Nanobody variants against mannosyltransferase OCH1

Our target is the mannosyltransferase OCH1 from Enterobacterales.

Target sequence: MNIPKVIHMVWIGDESRRPDTLINSWRDKNPEWKIKVWGNRELAETRWINHAHINSMKPRSLAGVADMMRYEILLREGGFAVDADTCCIRPLADWLFDSQVCVAWENEIIRPGVLANGYLAAEPEAALISEVILTIKNKPSVVDNLPWITTGPKTLTDTVNRLNYANITRWPSHYFIPHHFTGTKYLGNGNIFAYQLWGSTRDINDQLADIAL

Starting nanobody: QVQLVESGGGLVQAGGSLRLSCAASGFTSRFQVMAWFRRAPGKEREFVAAIDWQGGSTYYTDSVKGRFTISRDHAKNTVSLQMNSLRPEDTAVYYCARTVIYLSIESEESYRYWGQGTRVTVSA

Here is the predicted structure of the unmutated complex.
Amino acid sequence: MNIPKVIHMVWIGDESRRPDTLINSWRDKNPEWKIKVWGNRELAETRWINHAHINSMKPRSLAGVADMMRYEILLREGGFAVDADTCCIRPLADWLFDSQVCVAWENEIIRPGVLANGYLAAEPEAALISEVILTIKNKPSVVDNLPWITTGPKTLTDTVNRLNYANITRWPSHYFIPHHFTGTKYLGNGNIFAYQLWGSTRDINDQLADIAL
Amino acid sequence: QVQLVESGGGLVQAGGSLRLSCAASGFTSRFQVMAWFRRAPGKEREFVAAIDWQGGSTYYTDSVKGRFTISRDHAKNTVSLQMNSLRPEDTAVYYCARTVIYLSIESEESYRYWGQGTRVTVSA
Repeated sequence: MNIPKVIHMVWIGDESRRPDTLINSWRDKNPEWKIKVWGNRELAETRWINHAHINSMKPRSLAGVADMMRYEILLREGGFAVDADTCCIRPLADWLFDSQVCVAWENEIIRPGVLANGYLAAEPEAALISEVILTIKNKPSVVDNLPWITTGPKTLTDTVNRLNYANITRWPSHYFIPHHFTGTKYLGNGNIFAYQLWGSTRDINDQLADIAL
Repeated sequence: QVQLVESGGGLVQAGGSLRLSCAASGFTSRFQVMAWFRRAPGKEREFVAAIDWQGGSTYYTDSVKGRFTISRDHAKNTVSLQMNSLRPEDTAVYYCARTVIYLSIESEESYRYWGQGTRVTVSA
């Protein structure tokens, strides 16, 4: 099986503030890829596996809701799920997608060993993705700690490590995250395909729609 | 390699019964909804029945309620459609379909994977 050429993004909440310029950066650089944006209608109308946890997370963090949606979208569709607060600056190369699951490190300098679920690609029904969804489903709560722990990077990382999952490519963080929210830069050898604006972390989601590229 | 393979179709007289089966192979997720759709000659494909693996909830289109029963077998990873009191208007190619999440359980756009179909002919 191969990873389908579809990019998934989630933007829920105030859709009038959707960052269309950022979303279009991915479309413009990757014309052979389909772009699917999952919004409030899709959140409400889809029967999610983790619907109970999604409902409890809604008043807490829409970023945590998007985490859970992303895994289930990838389970059904496959493809490349990216955060909507990202800007693509170079066409995606086919060689990026050479395992059943492909994911970026968050930052090898400041947060070694942590995978970033904001850049996660998978074949449809990849076993790792199914196990992440099951791990979340089996939690008694997803709102008893911060979303990056309960639904986000830590849950993904811990699941990969627990399974010793073999069919996974881990991209250098500078491919997609050359600038960490702490201010740390890691530009590597110049292979940079995208960068993240950290909308939720910086509390700037309302400003993303106003960004000019 | 993922695959859905239907079996059990054939010719039957009105009032008779058939049992369709769909074997799902190569899928790793335990989270699934499996459904039957049908296409009568000259018509669009329409929803017949579905079963959500979680909890075992079943769904039927109105015209088959009380006559058709959808069921699952976890060990074989199969879904079956028991069709009783068959009528000539049940004549169609019956398709098995599968998804893991859905917008509408009756909408064919919800289903990611499809079988090749099995023909059911109900004679007067």

Every structure and binding effect here is computed by a model, not measured.

Trial 1. We begin in the nanobody's CDR1 loop with F to L at position 31, and predicted binding is far weaker. In the starting design, our first baseline, the phenylalanine lies against target residues I49, I133, L134 and K137. With leucine, the nanobody cannot be placed reliably. In this design, a smaller side chain may cover too little of that mostly hydrophobic patch.

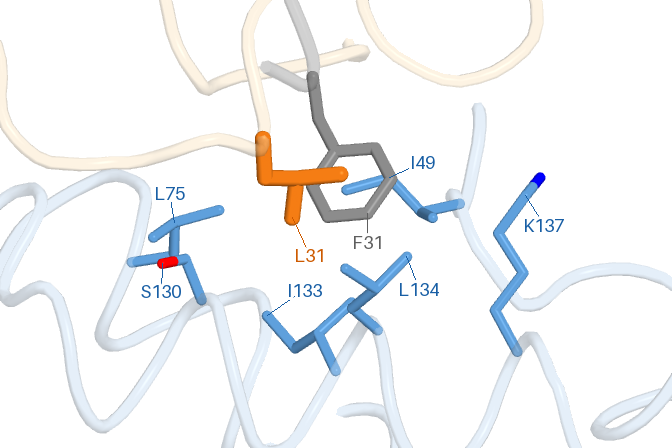
F to L at position 31, with the old side chain gray, the new one orange, and target residues including I49, I133, L134 and K137 blue. Here and below, any dashes link polar atoms that lie close in one sampled model; the description keeps to bonds found in a majority of the models.

Trial 2. In CDR3, S to L at position 110 brings a large predicted loss. The serine hydrogen bonds to target R76 through its backbone, which leucine could in principle do too. Perhaps the extra bulk disturbs the loop, but the variant's binding geometry is too uncertain to tell. We keep serine.

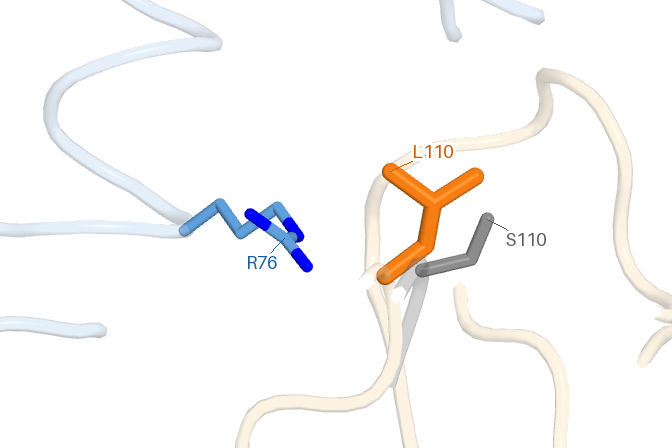
S to L at position 110 beside target R76, with the variant laid onto the baseline's pose.

Trial 3. With I to D at position 101, also in CDR3, the nanobody is predicted to bind far worse. The isoleucine nestles among target T46, W48, I49, E72 and R76, and its backbone hydrogen bonds to R76. No dependable complex emerges for aspartate, plausibly because it gives up that packing and puts a charge where water has little access.

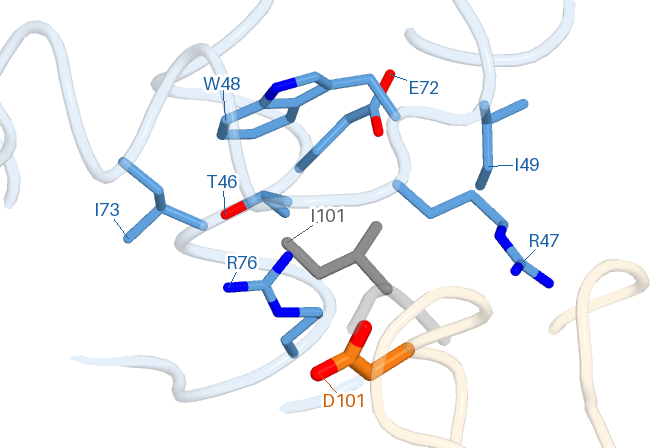
I to D at position 101, among target residues including T46, W48, I49, E72 and R76.

Trial 4. One residue along, we try Y to F at position 102, and the modelled interaction gets weaker. Either residue rests against target R47 and forms a backbone-to-backbone hydrogen bond with it. The variant even adds a salt bridge from nanobody D52 to R47. These contacts don't explain why removing the hydroxyl hurts, but tyrosine stays.

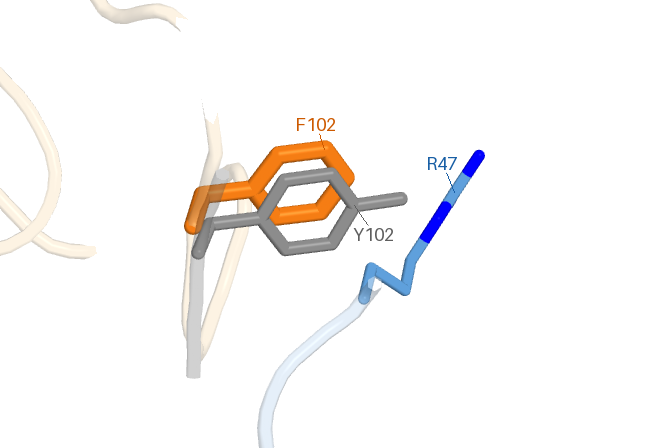
Y to F at position 102, next to target R47.

Trial 5. Now take I to R at position 101. Predicted binding is much weaker. Where isoleucine fits against target W48, I49 and their neighbours, arginine leaves us without a trustworthy arrangement. Target E72 might look like a partner for a positive charge, but target R76 borders the same site, which seems to prefer nonpolar packing.

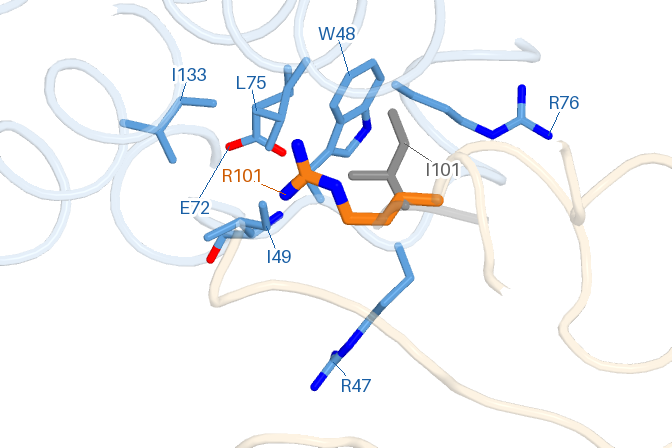
I to R at position 101, overlaid on the baseline's pose near target W48, I49, E72 and R76.

Trial 6. Back in CDR1, S to H at position 29 gives a predicted gain. Serine touches target L75, while histidine keeps that contact, reaches target S130 and hydrogen bonds to target E125. Elsewhere in the nanobody, Y113 settles against E125 and T28 loses its hydrogen bond to the E125 backbone. The ring probably helps by offering both more surface and a polar group. This variant becomes the baseline.

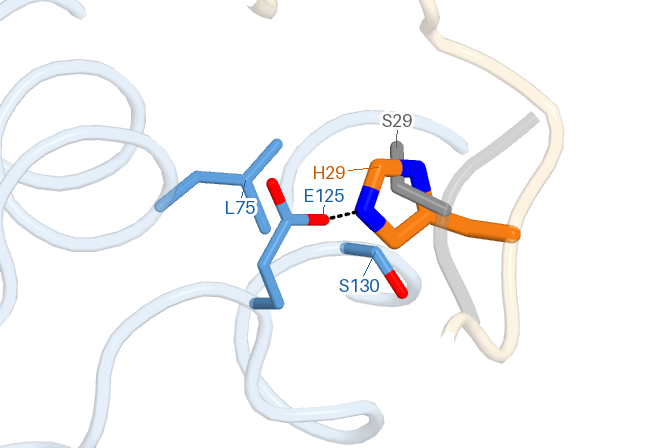
S to H at position 29, with target L75, E125 and S130.

Trial 7. When we change L to I at position 103 in CDR3, predicted binding is stronger. Leucine contacts target E45 and T46, and isoleucine only E45, so the contacts offer no clear explanation. Branching closer to the backbone might steady the loop. We carry I103 forward alongside H29.

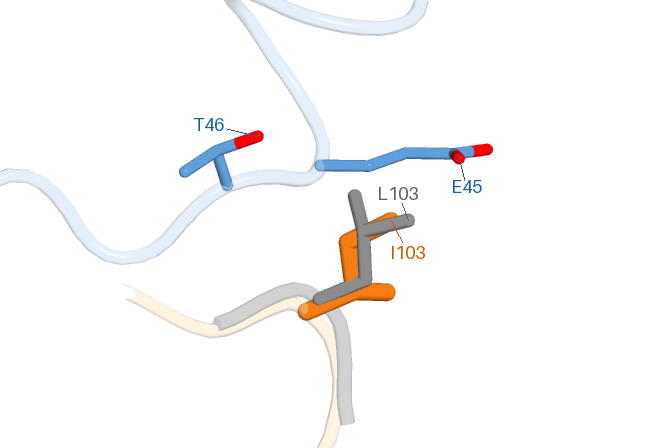
L to I at position 103, beside target E45 and T46.

Trial 8. Next comes I to W at position 101, and the modelled interaction gets much weaker. Isoleucine's close fit between target T46, W48, I49, E72 and R76 gives way to an uncertain placement. Tryptophan is hydrophobic too, so greasiness alone appears insufficient, and its double ring may simply be too large.

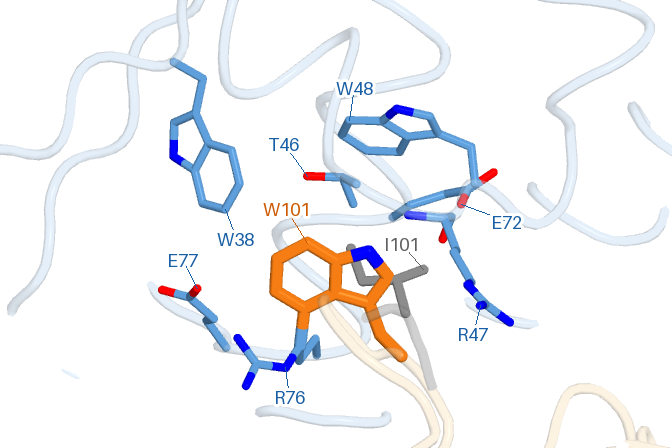
I to W at position 101, with target residues including W38, W48, E72 and R76.

Trial 9. Changing Y to E at position 102 produces a large predicted loss. Glutamate preserves the backbone hydrogen bond and the packing with target R47, and adds a salt bridge to it. Meanwhile, nanobody E109 loses its backbone hydrogen bond to target R76. That loss, or the missing tyrosine ring, may outweigh the charge pair. Notice that a new salt bridge does not guarantee a better design.

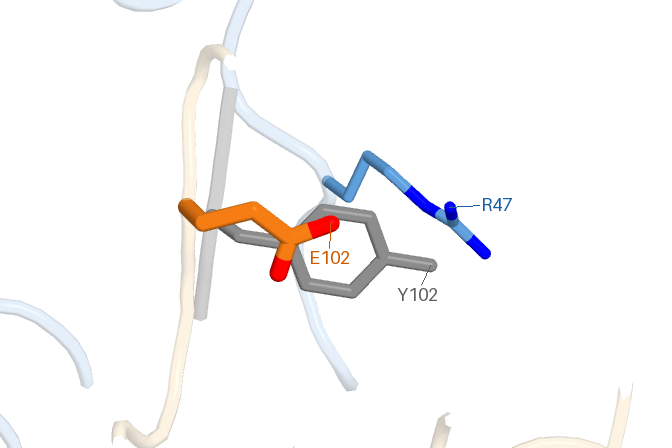
Y to E at position 102, next to target R47.

Trial 10. We revisit F to L at position 31, now with H29 and I103 in place, and the nanobody is predicted to bind far worse. In this baseline the ring touches target L75 and S130 as well as I49, I133, L134 and K137. The leucine variant has no convincing docked position, suggesting that this design still depends on the ring's broad coverage.

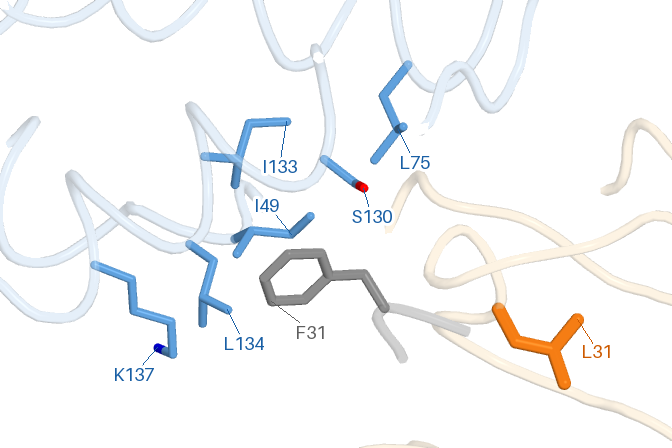
F to L at position 31, superimposed on the baseline's pose with target I49, L75, S130, I133, L134 and K137.

Trial 11. What about I to G at position 101? Predicted binding is far weaker. Glycine could in principle keep the backbone hydrogen bond to target R76, but it has no side chain to set against target W48 and I49, and the modelled complex becomes unreliable. An unfilled site and a floppier loop are both plausible causes.

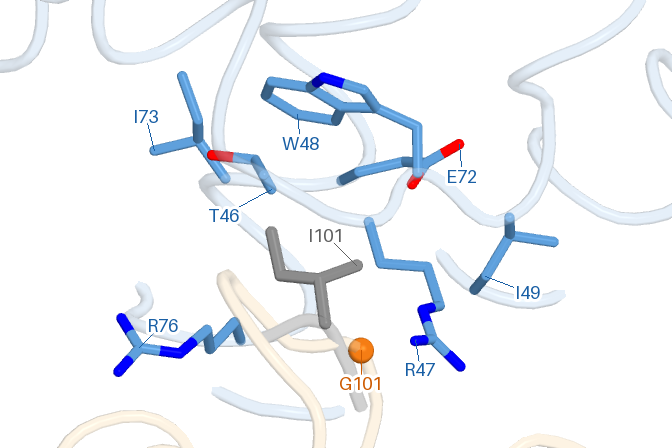
I to G at position 101, among target residues including W48, I49, E72 and R76.

Trial 12. Near the end of CDR3, R to V at position 112 makes the modelled interaction weaker. Arginine hydrogen bonds to the backbone of target R76 and leans on both R76 and target P124, whereas valine retains only the packing with R76. Nanobody H29 also loses its contacts, although nanobody R30 now meets target L134. Arginine's reach and hydrogen bond may help seat the wider interface, and it stays.

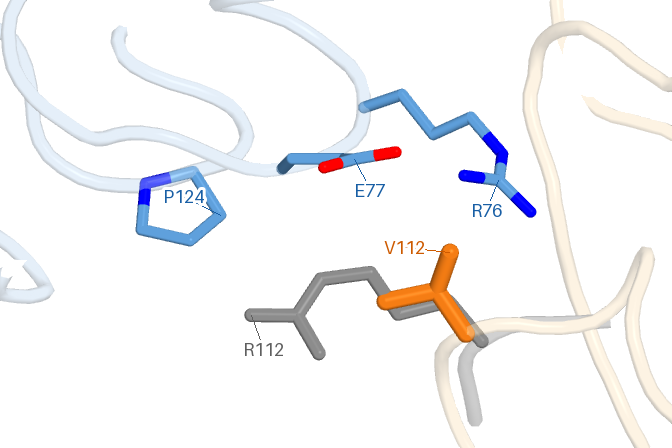
R to V at position 112, with target R76, E77 and P124.

Trial 13. In CDR1, F to N at position 27 results in a large predicted loss. Phenylalanine lies against target E125, while asparagine makes no lasting contact. On the nanobody, H29 loses its hydrogen bond to E125 and its contact with target S130, and F31 leaves target L75. New packing by nanobody H29, R30 and V100 does not compensate. The ring at 27 may help hold CDR1 in shape.

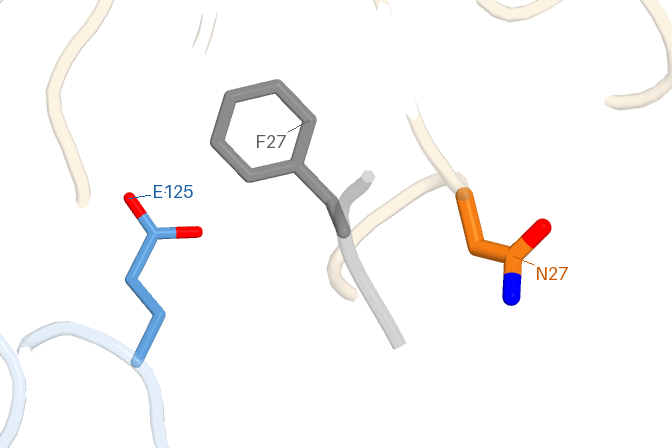
F to N at position 27, beside target E125.

Trial 14. Moving to CDR2, we change G to D at position 55, and the nanobody is predicted to bind better. Glycine has no consistent contact, but aspartate forms a salt bridge with target R47. Nanobody Q54 gains a hydrogen bond to target K137, while nanobody F31 and W53 lose touch with target L75 and I49, respectively. The added polar contacts probably outweigh the lost packing, and D55 joins the baseline.

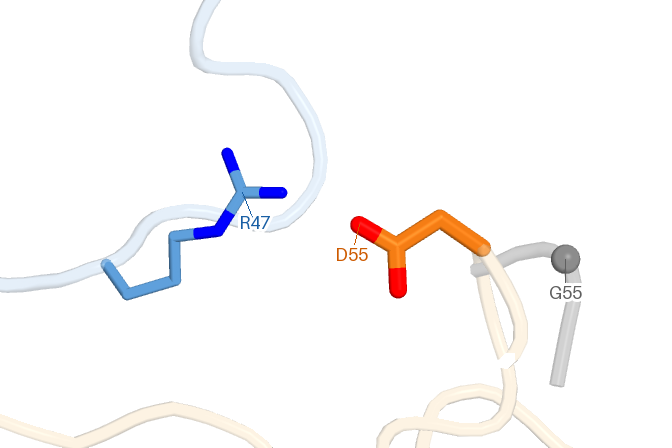
G to D at position 55, next to target R47.

Trial 15. With I to K at position 101, the modelled interaction gets far weaker. Isoleucine still occupies its site by target W48, I49, E72 and R76 in the baseline, but the lysine variant cannot be positioned with any certainty. As with arginine, a long, charged side chain seems a poor substitute for a compact hydrocarbon.

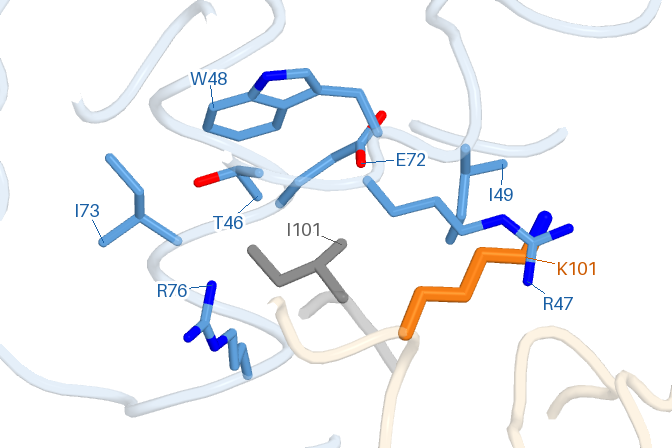
I to K at position 101, among target residues including W48, I49, E72 and R76.

Trial 16. Changing H to S at position 29 restores the starting residue, and predicted binding is weaker. Histidine packs against target L75 and S130 and hydrogen bonds to target E125, while serine only grazes them. Nanobody T28 regains its hydrogen bond to the E125 backbone, apparently too little in exchange. We keep histidine.

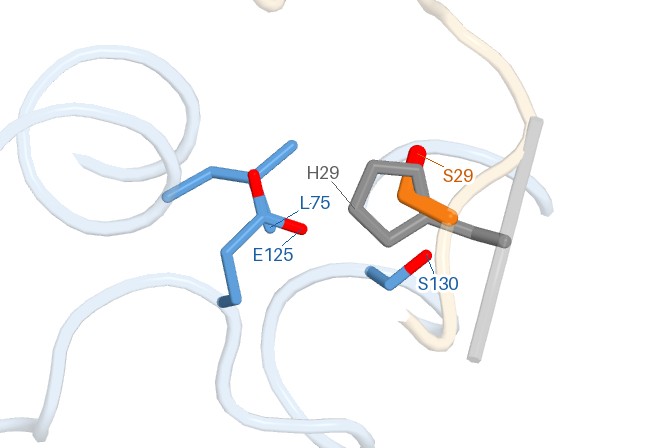
H to S at position 29, with target L75, E125 and S130.

Trial 17. We try F to L at position 31 on the baseline carrying D55, and predicted binding is about the same. Leucine keeps target I49 and I133, picks up S130 and lets go of L134 and K137, and nanobody Q54 loses its hydrogen bond to K137. Only D55 separates this baseline from that of trial 10, so its salt bridge may make the ring less critical. With no clear gain, phenylalanine stays.

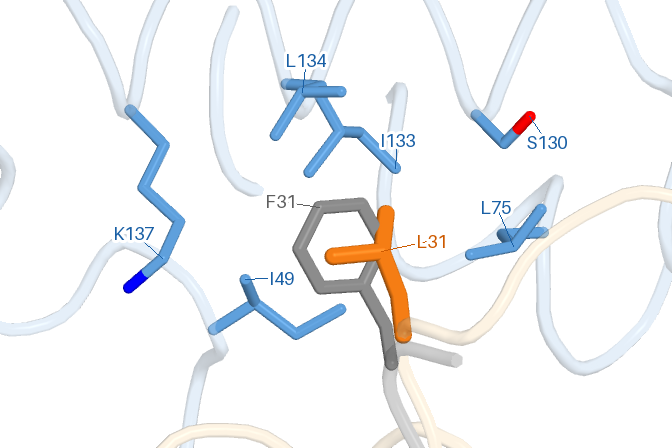
F to L at position 31, with target residues including I49, S130, I133, L134 and K137.

Trial 18. On that same baseline, I to G at position 101 gives a large predicted loss. Removing the side chain that fits among target T46, W48, I49, E72 and R76 again leaves no credible complex. Whatever support D55 provides, it does not appear to replace this packing.

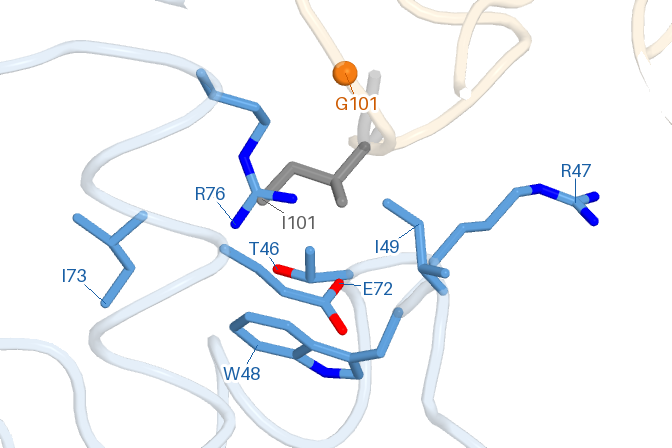
I to G at position 101, with target residues including T46, W48, I49, E72 and R76.

The best design overall is the one from trial 14, which combines S to H at position 29, G to D at position 55 and L to I at position 103. It is predicted to bind far better than the start, and its interface is modelled with confidence.

Final nanobody: QVQLVESGGGLVQAGGSLRLSCAASGFTHRFQVMAWFRRAPGKEREFVAAIDWQDGSTYYTDSVKGRFTISRDHAKNTVSLQMNSLRPEDTAVYYCARTVIYISIESEESYRYWGQGTRVTVSA

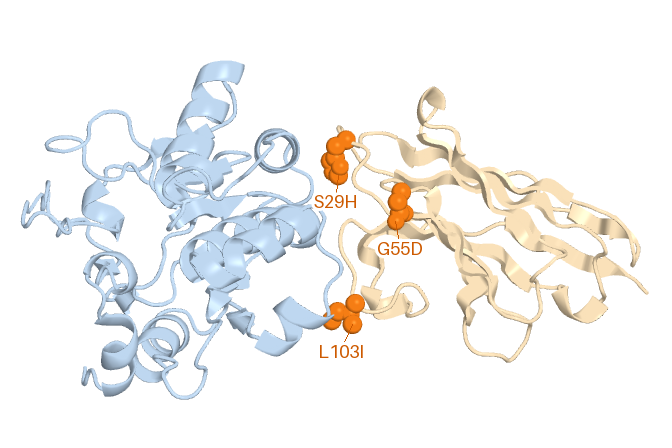
The whole final complex, with the target pale blue, the nanobody pale orange and the side chains that differ from the start as orange spheres.

So what does this target want from a binder? With positions counted sequentially along the nanobody, the predictions most clearly favor isoleucine at 101, compact and nonpolar, beside target W48 and I49. Around it, they favor a CDR3 that hydrogen bonds to target R76 through T99, I101, E109, S110 and R112, with tyrosine at 102 and isoleucine at 103. Target E125 is best served here by histidine at 29 and phenylalanine at 27, alongside a salt bridge from nanobody R98, which no trial varies. Target R47 suits an acidic partner at 55. Position 31 calls for a hydrophobic side chain against target I49 and I133, with phenylalanine the safer choice and leucine tolerated only in the design with D55.

The predictions argue against charge, great bulk or glycine at 101, and against leucine at 110, valine at 112 and asparagine at 27. They also disfavor trading the tyrosine at 102 for phenylalanine or glutamate, even when the trade creates a salt bridge.